# Designing an antibody against a DUF2513 protein

The target is a DUF2513 domain-containing protein from Coriobacteriia: MKRDLDLVRAILITAENADGPIGDAVLAAIEPNARKAAYHLELMQAHGLIRADVKYDGLNRTPCMMELTSVTWEGYDYLDAIRSPKVWEKAKASMLGALGEVSLSLAKETSLMVARRLIEQQLS

The starting antibody Fv, with its heavy chain (HC) and light chain (LC) each numbered sequentially, is: VH: QVQLQESGGGLVNLGGSMTLSCVASGFTSNKYLMSWVRQTPEKTLELVAAIDPILDKIYYPDTLKGRVTISRDNAKKTLYLQMSSLNFEDTALYYCARHDIYRFDEVYWGQGTTVTVSS VL: DIELTQSPPSLPVSLGDQVSISCRSSQSLRVSNNVNLLHWYLQKPGQSPKLVIYKASDRASGVPDRFSGSGSGTDFTLKISRVAAEDLGLYFCSQILKQPTTFGSGTKLEIK

Backbone model:
Amino acid sequence: MKRDLDLVRAILITAENADGPIGDAVLAAIEPNARKAAYHLELMQAHGLIRADVKYDGLNRTPCMMELTSVTWEGYDYLDAIRSPKVWEKAKASMLGALGEVSLSLAKETSLMVARRLIEQQLS
Amino acid sequence: QVQLQESGGGLVNLGGSMTLSCVASGFTSNKYLMSWVRQTPEKTLELVAAIDPILDKIYYPDTLKGRVTISRDNAKKTLYLQMSSLNFEDTALYYCARHDIYRFDEVYWGQGTTVTVSS
Amino acid sequence: DIELTQSPPSLPVSLGDQVSISCRSSQSLRVSNNVNLLHWYLQKPGQSPKLVIYKASDRASGVPDRFSGSGSGTDFTLKISRVAAEDLGLYFCSQILKQPTTFGSGTKLEIK
Repeated sequence: MKRDLDLVRAILITAENADGPIGDAVLAAIEPNARKAAYHLELMQAHGLIRADVKYDGLNRTPCMMELTSVTWEGYDYLDAIRSPKVWEKAKASMLGALGEVSLSLAKETSLMVARRLIEQQLS
Repeated sequence: QVQLQESGGGLVNLGGSMTLSCVASGFTSNKYLMSWVRQTPEKTLELVAAIDPILDKIYYPDTLKGRVTISRDNAKKTLYLQMSSLNFEDTALYYCARHDIYRFDEVYWGQGTTVTVSS
Repeated sequence: DIELTQSPPSLPVSLGDQVSISCRSSQSLRVSNNVNLLHWYLQKPGQSPKLVIYKASDRASGVPDRFSGSGSGTDFTLKISRVAAEDLGLYFCSQILKQPTTFGSGTKLEIK
């Protein structure tokens, strides 16, 4: 299953706007495929972006409960760099052009470089 | 108190165009999925368009793509629906609806505005 | 799109009857053990639809306890014990799992 950085961004924005933890119902509205949603929650937690709890039923490892309890400081730092749709789309296009794919490890830095360039254009 | 008020309906000729408006009190864009739902003369309900509050992602049913456009003006707290190439199957009562994406029990519908397509 | 098959299309009743309305989904609406993204609406004559049951089994604010929703996955039921005059009208199920949101064809609850 490939990482979907647009899904990661959508999850962070949704969690930021919530008044508390977000559970199965809200996460399903973002991503109806429960395995894909659970996969991304686990990746985001392992990368230090969020705190989440995911439970699986027995042999099939089918997600049966998902809860995103909080966004971490590092999660907010990442979100701050990628929140703007204009910045994010340009950052993705740049990474695709140079690398042939979008890199999570470079997404923040690429987005900050795009944001700086846009600010410099306003100042000239 | 949430209030949704649709306007812009009426009689329109086959093949024509029209724009519907919905003014919503308490309109904020970050929590509410806004949508247009129509009710046919047979009383069936069909989504016409929706706009997601988080990413401004827009949804149209496949049967209506290319003929409808949803948009919103946050300053005026107004949701719009533009329809073109109208046919008899577009005759319906058009509702504006507001769904809280975090609180599933918070769903509000307006009174509706009637569109009648005639030859 | 997710299709919702609602039955029966018409339910003639006497006041005080118990009734059940069925809604069947072409795809599972279950997102967890106890969460299914199906809603029930009541539309009274001349009014807009009003939420009665959300997430398959939770009553909306102000809805009497004679209304109950049940079911999971693809099969859902709305029950009304002791039907009252204010319960008459047109009932719809609706799924909110996947856009576009879709609706059942309706069940008319009427006196006869």

The structures and binding effects described here, however plausible, are computed predictions, not measurements.

## The heavy-chain loops and the target helices

What happens with HC Y102→L + HC F104→E + LC L37→V? Predicted affinity falls sharply, and no reliable bound structure emerges. In the baseline, the best design so far, HC Y102 hydrogen-bonds to the backbone of target T14 and lies against T14, N17, A18, I22 and V26. HC F104 covers target A25 and V26, and LC L37 also meets A25. Losing two rings and placing a charge on this nonpolar patch may both cost.

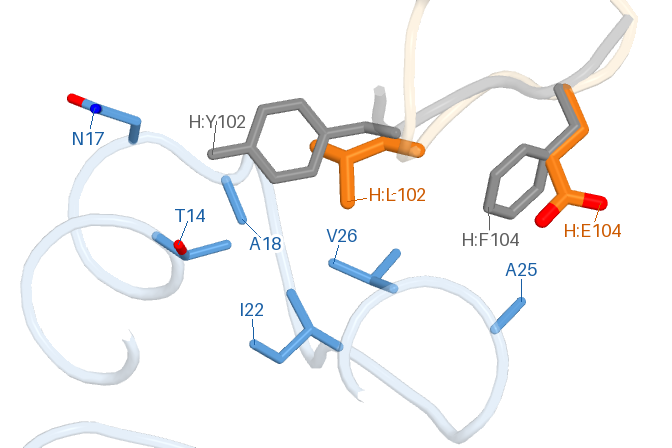
HC Y102→L + HC F104→E overlaid on the baseline pose near target T14, N17, A25 and V26, with old side chains gray, new ones orange and target residues blue. The close-ups each come from a single predicted structure, whose polar contacts are dashed; the description keeps to bonds found in a majority of the models.

How does HC K31→H + HC I54→M fare? It is a far poorer predicted binder, with an uncertain pose. HC K31 in CDR-H1 forms a salt bridge with target D19, which a mostly neutral histidine would struggle to keep. HC I54 in CDR-H2 rests on target I13.

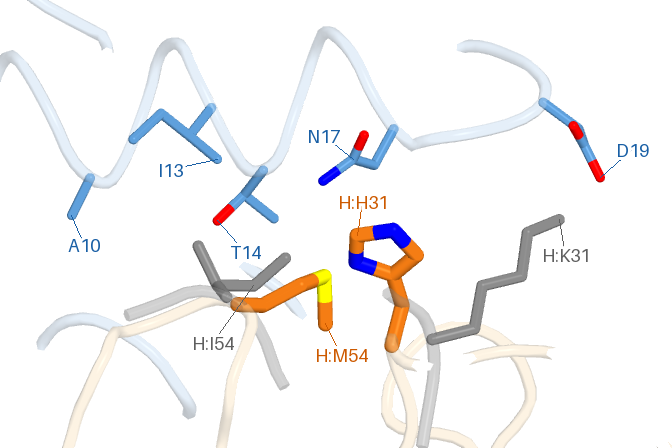
HC K31→H + HC I54→M overlaid on the baseline pose near target I13 and D19.

What about HC I54→M alone? It too underperforms badly in silico, so this replacement is enough to unsettle the complex. Methionine is as nonpolar as isoleucine but longer and more flexible. With no dependable pose, the contacts cannot explain the drop.

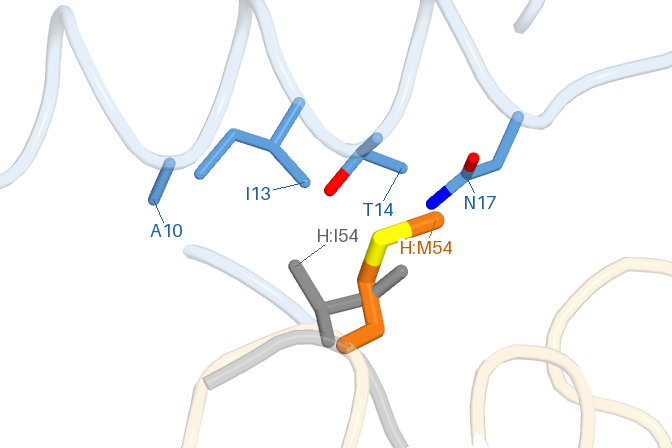
HC I54→M overlaid on the baseline pose near target A10, I13, T14 and N17.

And HC I54→M + HC I101→V? The pair is expected to hurt greatly, again leaving the binding mode unresolved. HC I101 in CDR-H3 only grazes target V26, and trimming it does not offset the methionine.

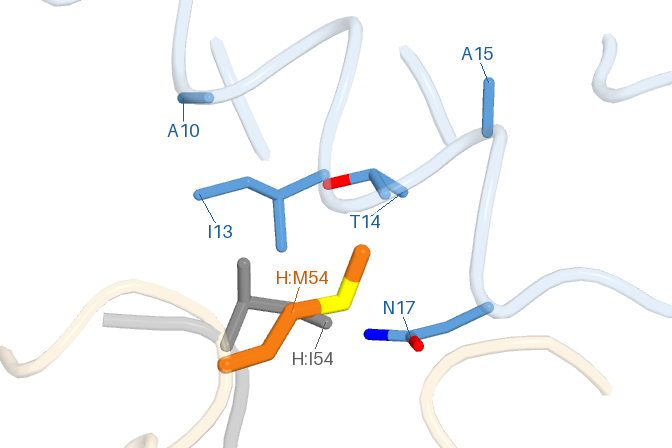
HC I54→M overlaid on the baseline pose near target I13, T14 and N17.

## The light-chain loops around target D24 and P32

What follows from HC K31→S + HC F104→R + LC S32→E? Predicted affinity drops steeply, and the model finds no convincing pose. Serine cannot form the salt bridge to target D19, and arginine brings charge to target A25 and V26. LC S32 in CDR-L1 hydrogen-bonds to target D24, which glutamate would probably repel. Any of these could be responsible.

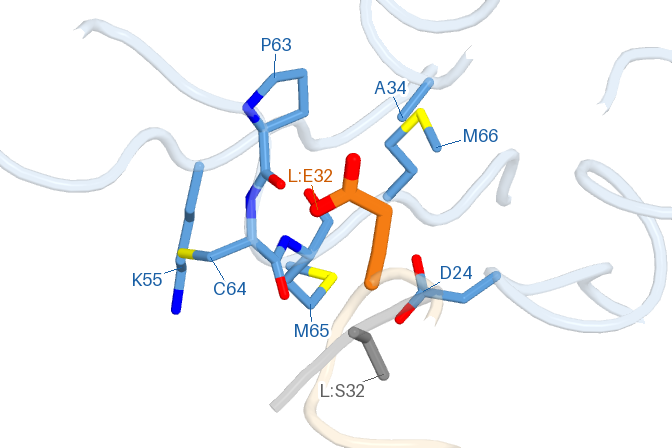
LC S32→E overlaid on the baseline pose near target D24, C64 and M66.

How does LC S32→F do by itself? It is a much poorer predicted binder, with no trustworthy placement. Phenylalanine lacks the hydroxyl that serine offers target D24 and needs far more room, suggesting that this site suits a small hydrogen-bond donor.

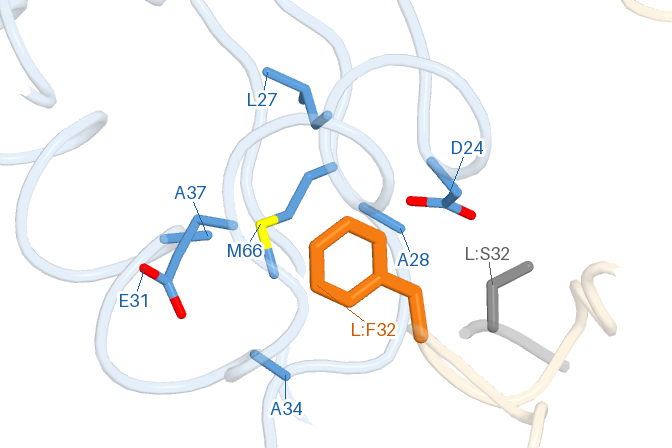
LC S32→F near target D24, L27, A28 and M66.

What of HC I54→T + LC S32→T + LC L37→V? The variant underperforms heavily in silico and has no settled pose. Threonine keeps a hydroxyl for target D24 but adds a branch, while the other replacements offer less nonpolar surface to target I13 and A25. This step cannot separate their effects.

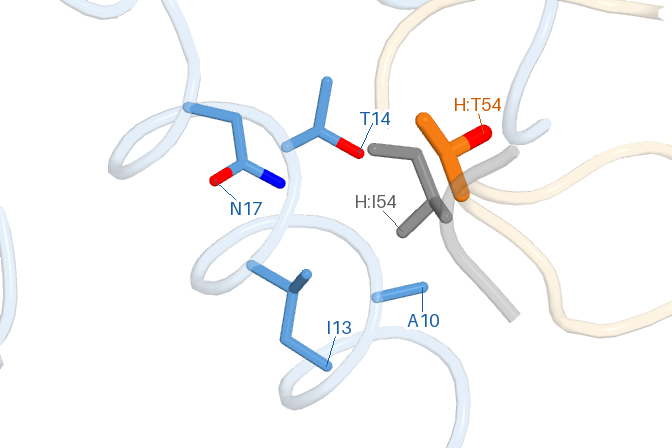
HC I54→T overlaid on the baseline pose near target A10, I13 and T14.

Where does HC I101→V + LC K98→Y lead? Predicted affinity rises, and this becomes the baseline. HC V101 still only brushes target V26. In CDR-L3, tyrosine takes over lysine's contact with target P32, and aromatic rings often sit well against proline.

Nearby, LC L97 gains contacts with target A28 and P32, and LC N33 forms a backbone-to-backbone hydrogen bond with C64 in a target strand. LC L37 loosens from target A25. The gain may reflect this wider resettling, and neither replacement can claim it alone.

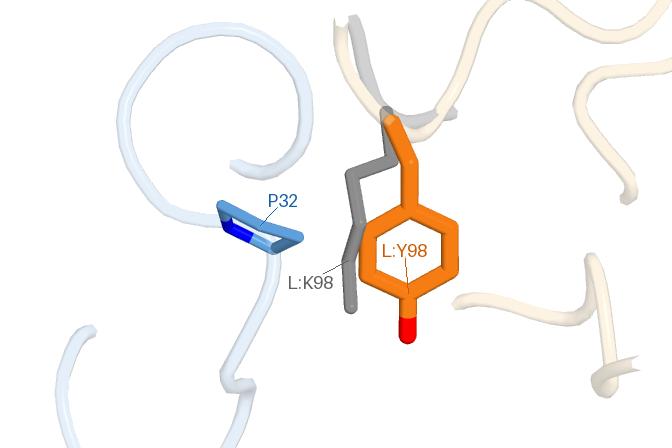
LC K98→Y beside target P32.

What comes of HC D56→Y + LC S32→I + LC L37→V? The combination is expected to hurt severely, and the pose becomes uncertain. HC D56 has no steady target contact, and LC L37 now only skims target A25 and A28. Losing the serine's hydrogen bond to target D24 is the likeliest cause, though it is not isolated.

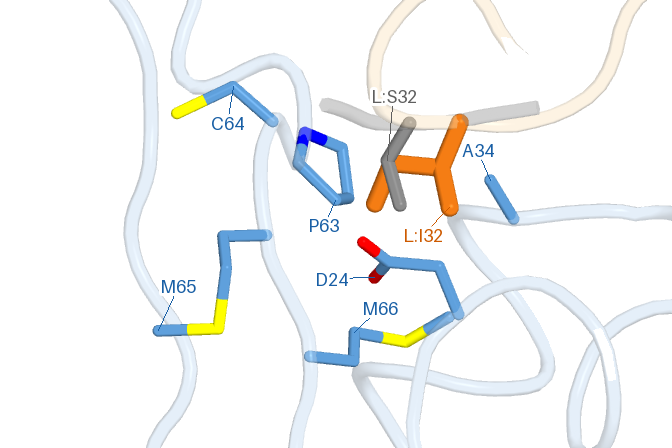
LC S32→I near target D24, C64 and M66.

How about HC I54→M + HC F104→W + LC V31→F? It outperforms the baseline in silico and takes its place. Where LC V31 met only target D24 and A28, phenylalanine also reaches L27, P32, A34 and M66, plausibly filling a largely nonpolar hollow. HC M54 adds target N17 to the I13 and T14 contacts of isoleucine. HC W104 hydrogen-bonds to the backbone of target A25 and trades V26 for A29.

HC L55, HC D56 and LC N33 settle against target I13, P85 and C64, respectively. HC N30 leaves target N17, HC Y102 leaves I22, and HC K31 loses its salt bridge to D19. The methionine that hurt earlier is at least tolerated here, so its effect appears to depend on context.

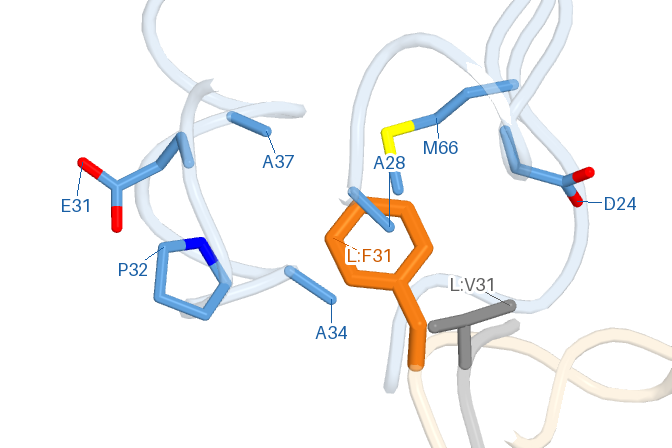
LC V31→F among target D24, A28, P32, A34 and M66.

## CDR-H3 and the surrounding contacts

What do HC Y102→L + LC N33→K do? Predicted affinity falls a long way. Leucine retains target N17 and A18 but loses V26 and T14, including the hydrogen bond. Lysine still lies against target C64, but the backbone hydrogen bond there disappears. Both losses probably matter.

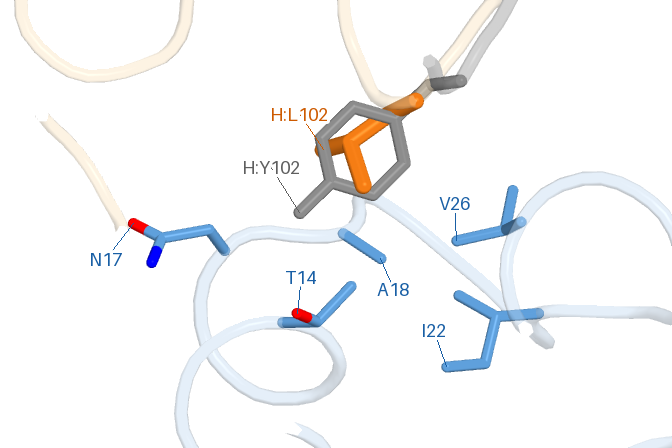
HC Y102→L near target T14, N17, A18, I22 and V26.

What if HC W104→F restores the original ring? The result is a better predicted binder and the new baseline. Phenylalanine gives up target A29 and the hydrogen bond to A25 but regains V26, while HC Y102 recovers target I22. A snug fit for both rings seems worth more than the extra hydrogen bond.

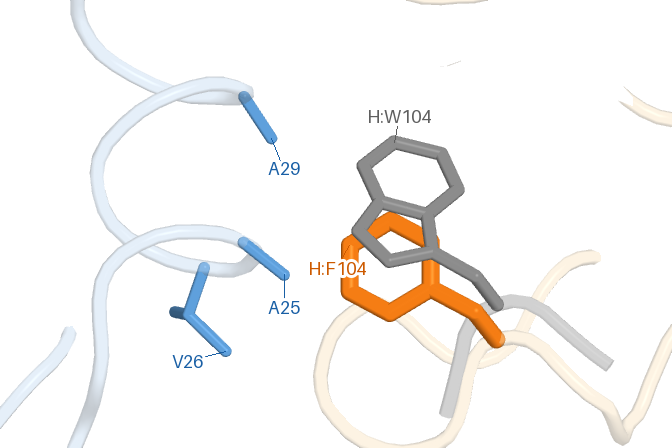
HC W104→F beside target A25, V26 and A29.

How does HC L55→V + HC Y102→F + HC F104→A compare? It underperforms by a wide margin in silico. Valine keeps target A10 but loses I13. HC F102 preserves the packing but lacks tyrosine's hydrogen bonds to the backbone of target T14 and A18. Alanine makes no steady contact in place of the ring on target A25 and V26. A new salt bridge from HC D56 to target R9 does not compensate.

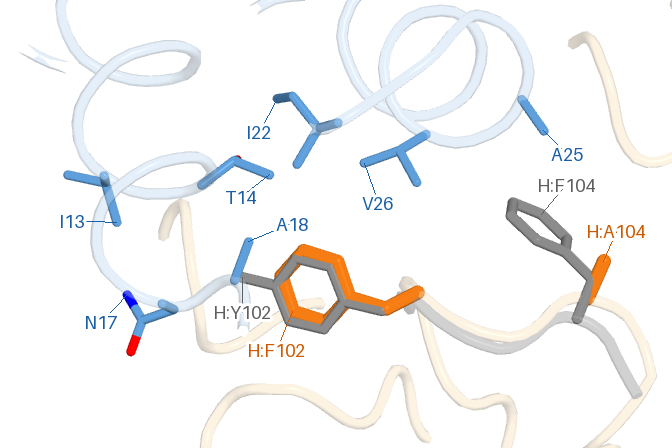
HC Y102→F + HC F104→A near target T14, A18, A25 and V26.

What does HC F104→P do alone? It is expected to hurt. Proline has no lasting contact with target A25 or V26 and may also constrain the loop. Being nonpolar seems insufficient without the reach of an aromatic ring.

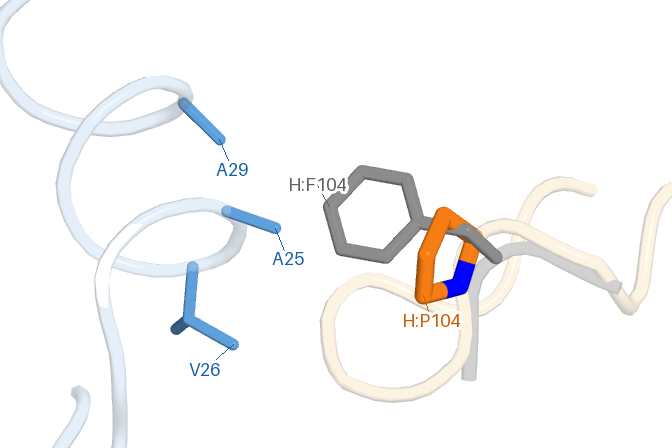
HC F104→P near target A25, V26 and A29.

And HC D56→N? Predicted affinity is essentially unchanged, so the baseline stays. Both side chains only graze target P85, suggesting that the negative charge contributes little.

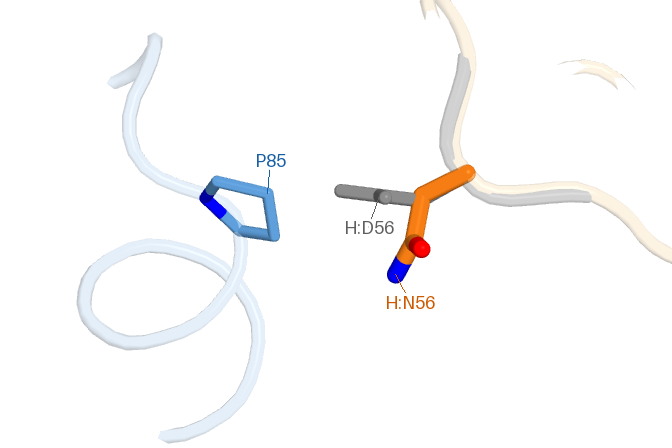
HC D56→N beside target P85.

What happens with LC S32→E + LC N33→Q + LC L97→I? This is a far poorer predicted binder, without a reliable pose. Glutamate again brings like charge toward target D24. The other replacements are conservative but alter the residues meeting target C64 and P32, so they may contribute.

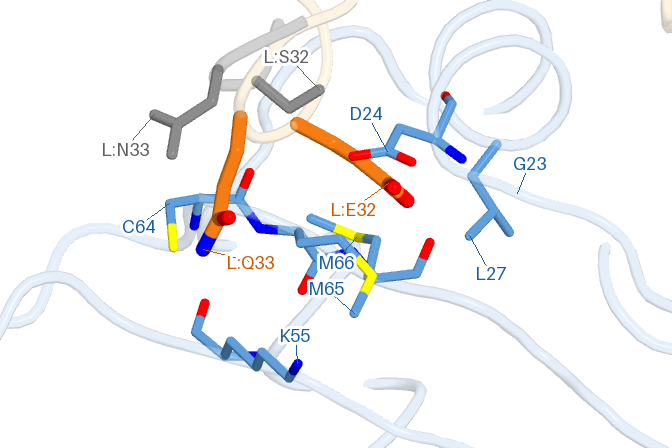
LC S32→E + LC N33→Q overlaid on the baseline pose near target D24, C64 and M66.

## The interface as a whole

The best design carries HC I54→M + HC I101→V + LC V31→F + LC K98→Y. It is a far better predicted binder than the start, with a confidently modelled interface.

Its sequence is: VH: QVQLQESGGGLVNLGGSMTLSCVASGFTSNKYLMSWVRQTPEKTLELVAAIDPMLDKIYYPDTLKGRVTISRDNAKKTLYLQMSSLNFEDTALYYCARHDVYRFDEVYWGQGTTVTVSS VL: DIELTQSPPSLPVSLGDQVSISCRSSQSLRFSNNVNLLHWYLQKPGQSPKLVIYKASDRASGVPDRFSGSGSGTDFTLKISRVAAEDLGLYFCSQILYQPTTFGSGTKLEIK

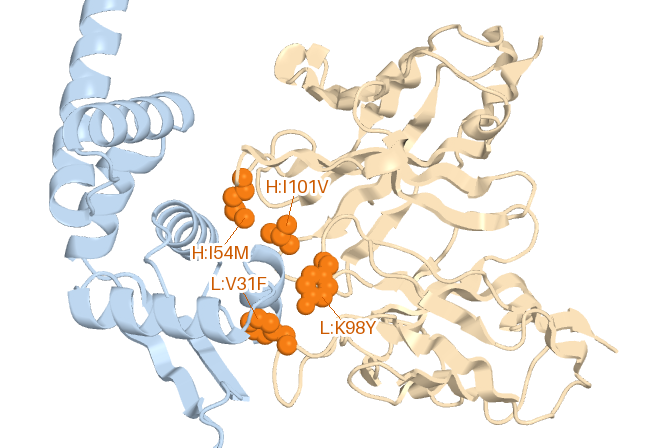
The final complex, with the target pale blue, the binder pale orange and side chains that differ from the start as orange spheres.

On the heavy chain, the predictions favor two rings in CDR-H3. HC Y102 spans target T14 to V26 and hydrogen-bonds to the backbone, while HC F104 covers target A25 and V26 and outperforms both tryptophan and proline. Nonpolar HC M54 and L55 lie along the target helix around I13, though methionine is favored only in company with other replacements.

On the light chain, they favor a large ring at LC 31 reaching target L27 and M66, a small serine at LC 32 for target D24, and LC N33 with its backbone paired to target C64. LC V35 meets target D24 and A25, and LC L97 and Y98 rest on target P32.

The salt bridge to target D19 and the charge at HC 56 appear dispensable. The predictions discourage bulk or negative charge at LC 32, small or charged side chains at HC 104, and giving up the tyrosine at HC 102, although much of that evidence comes from combined replacements.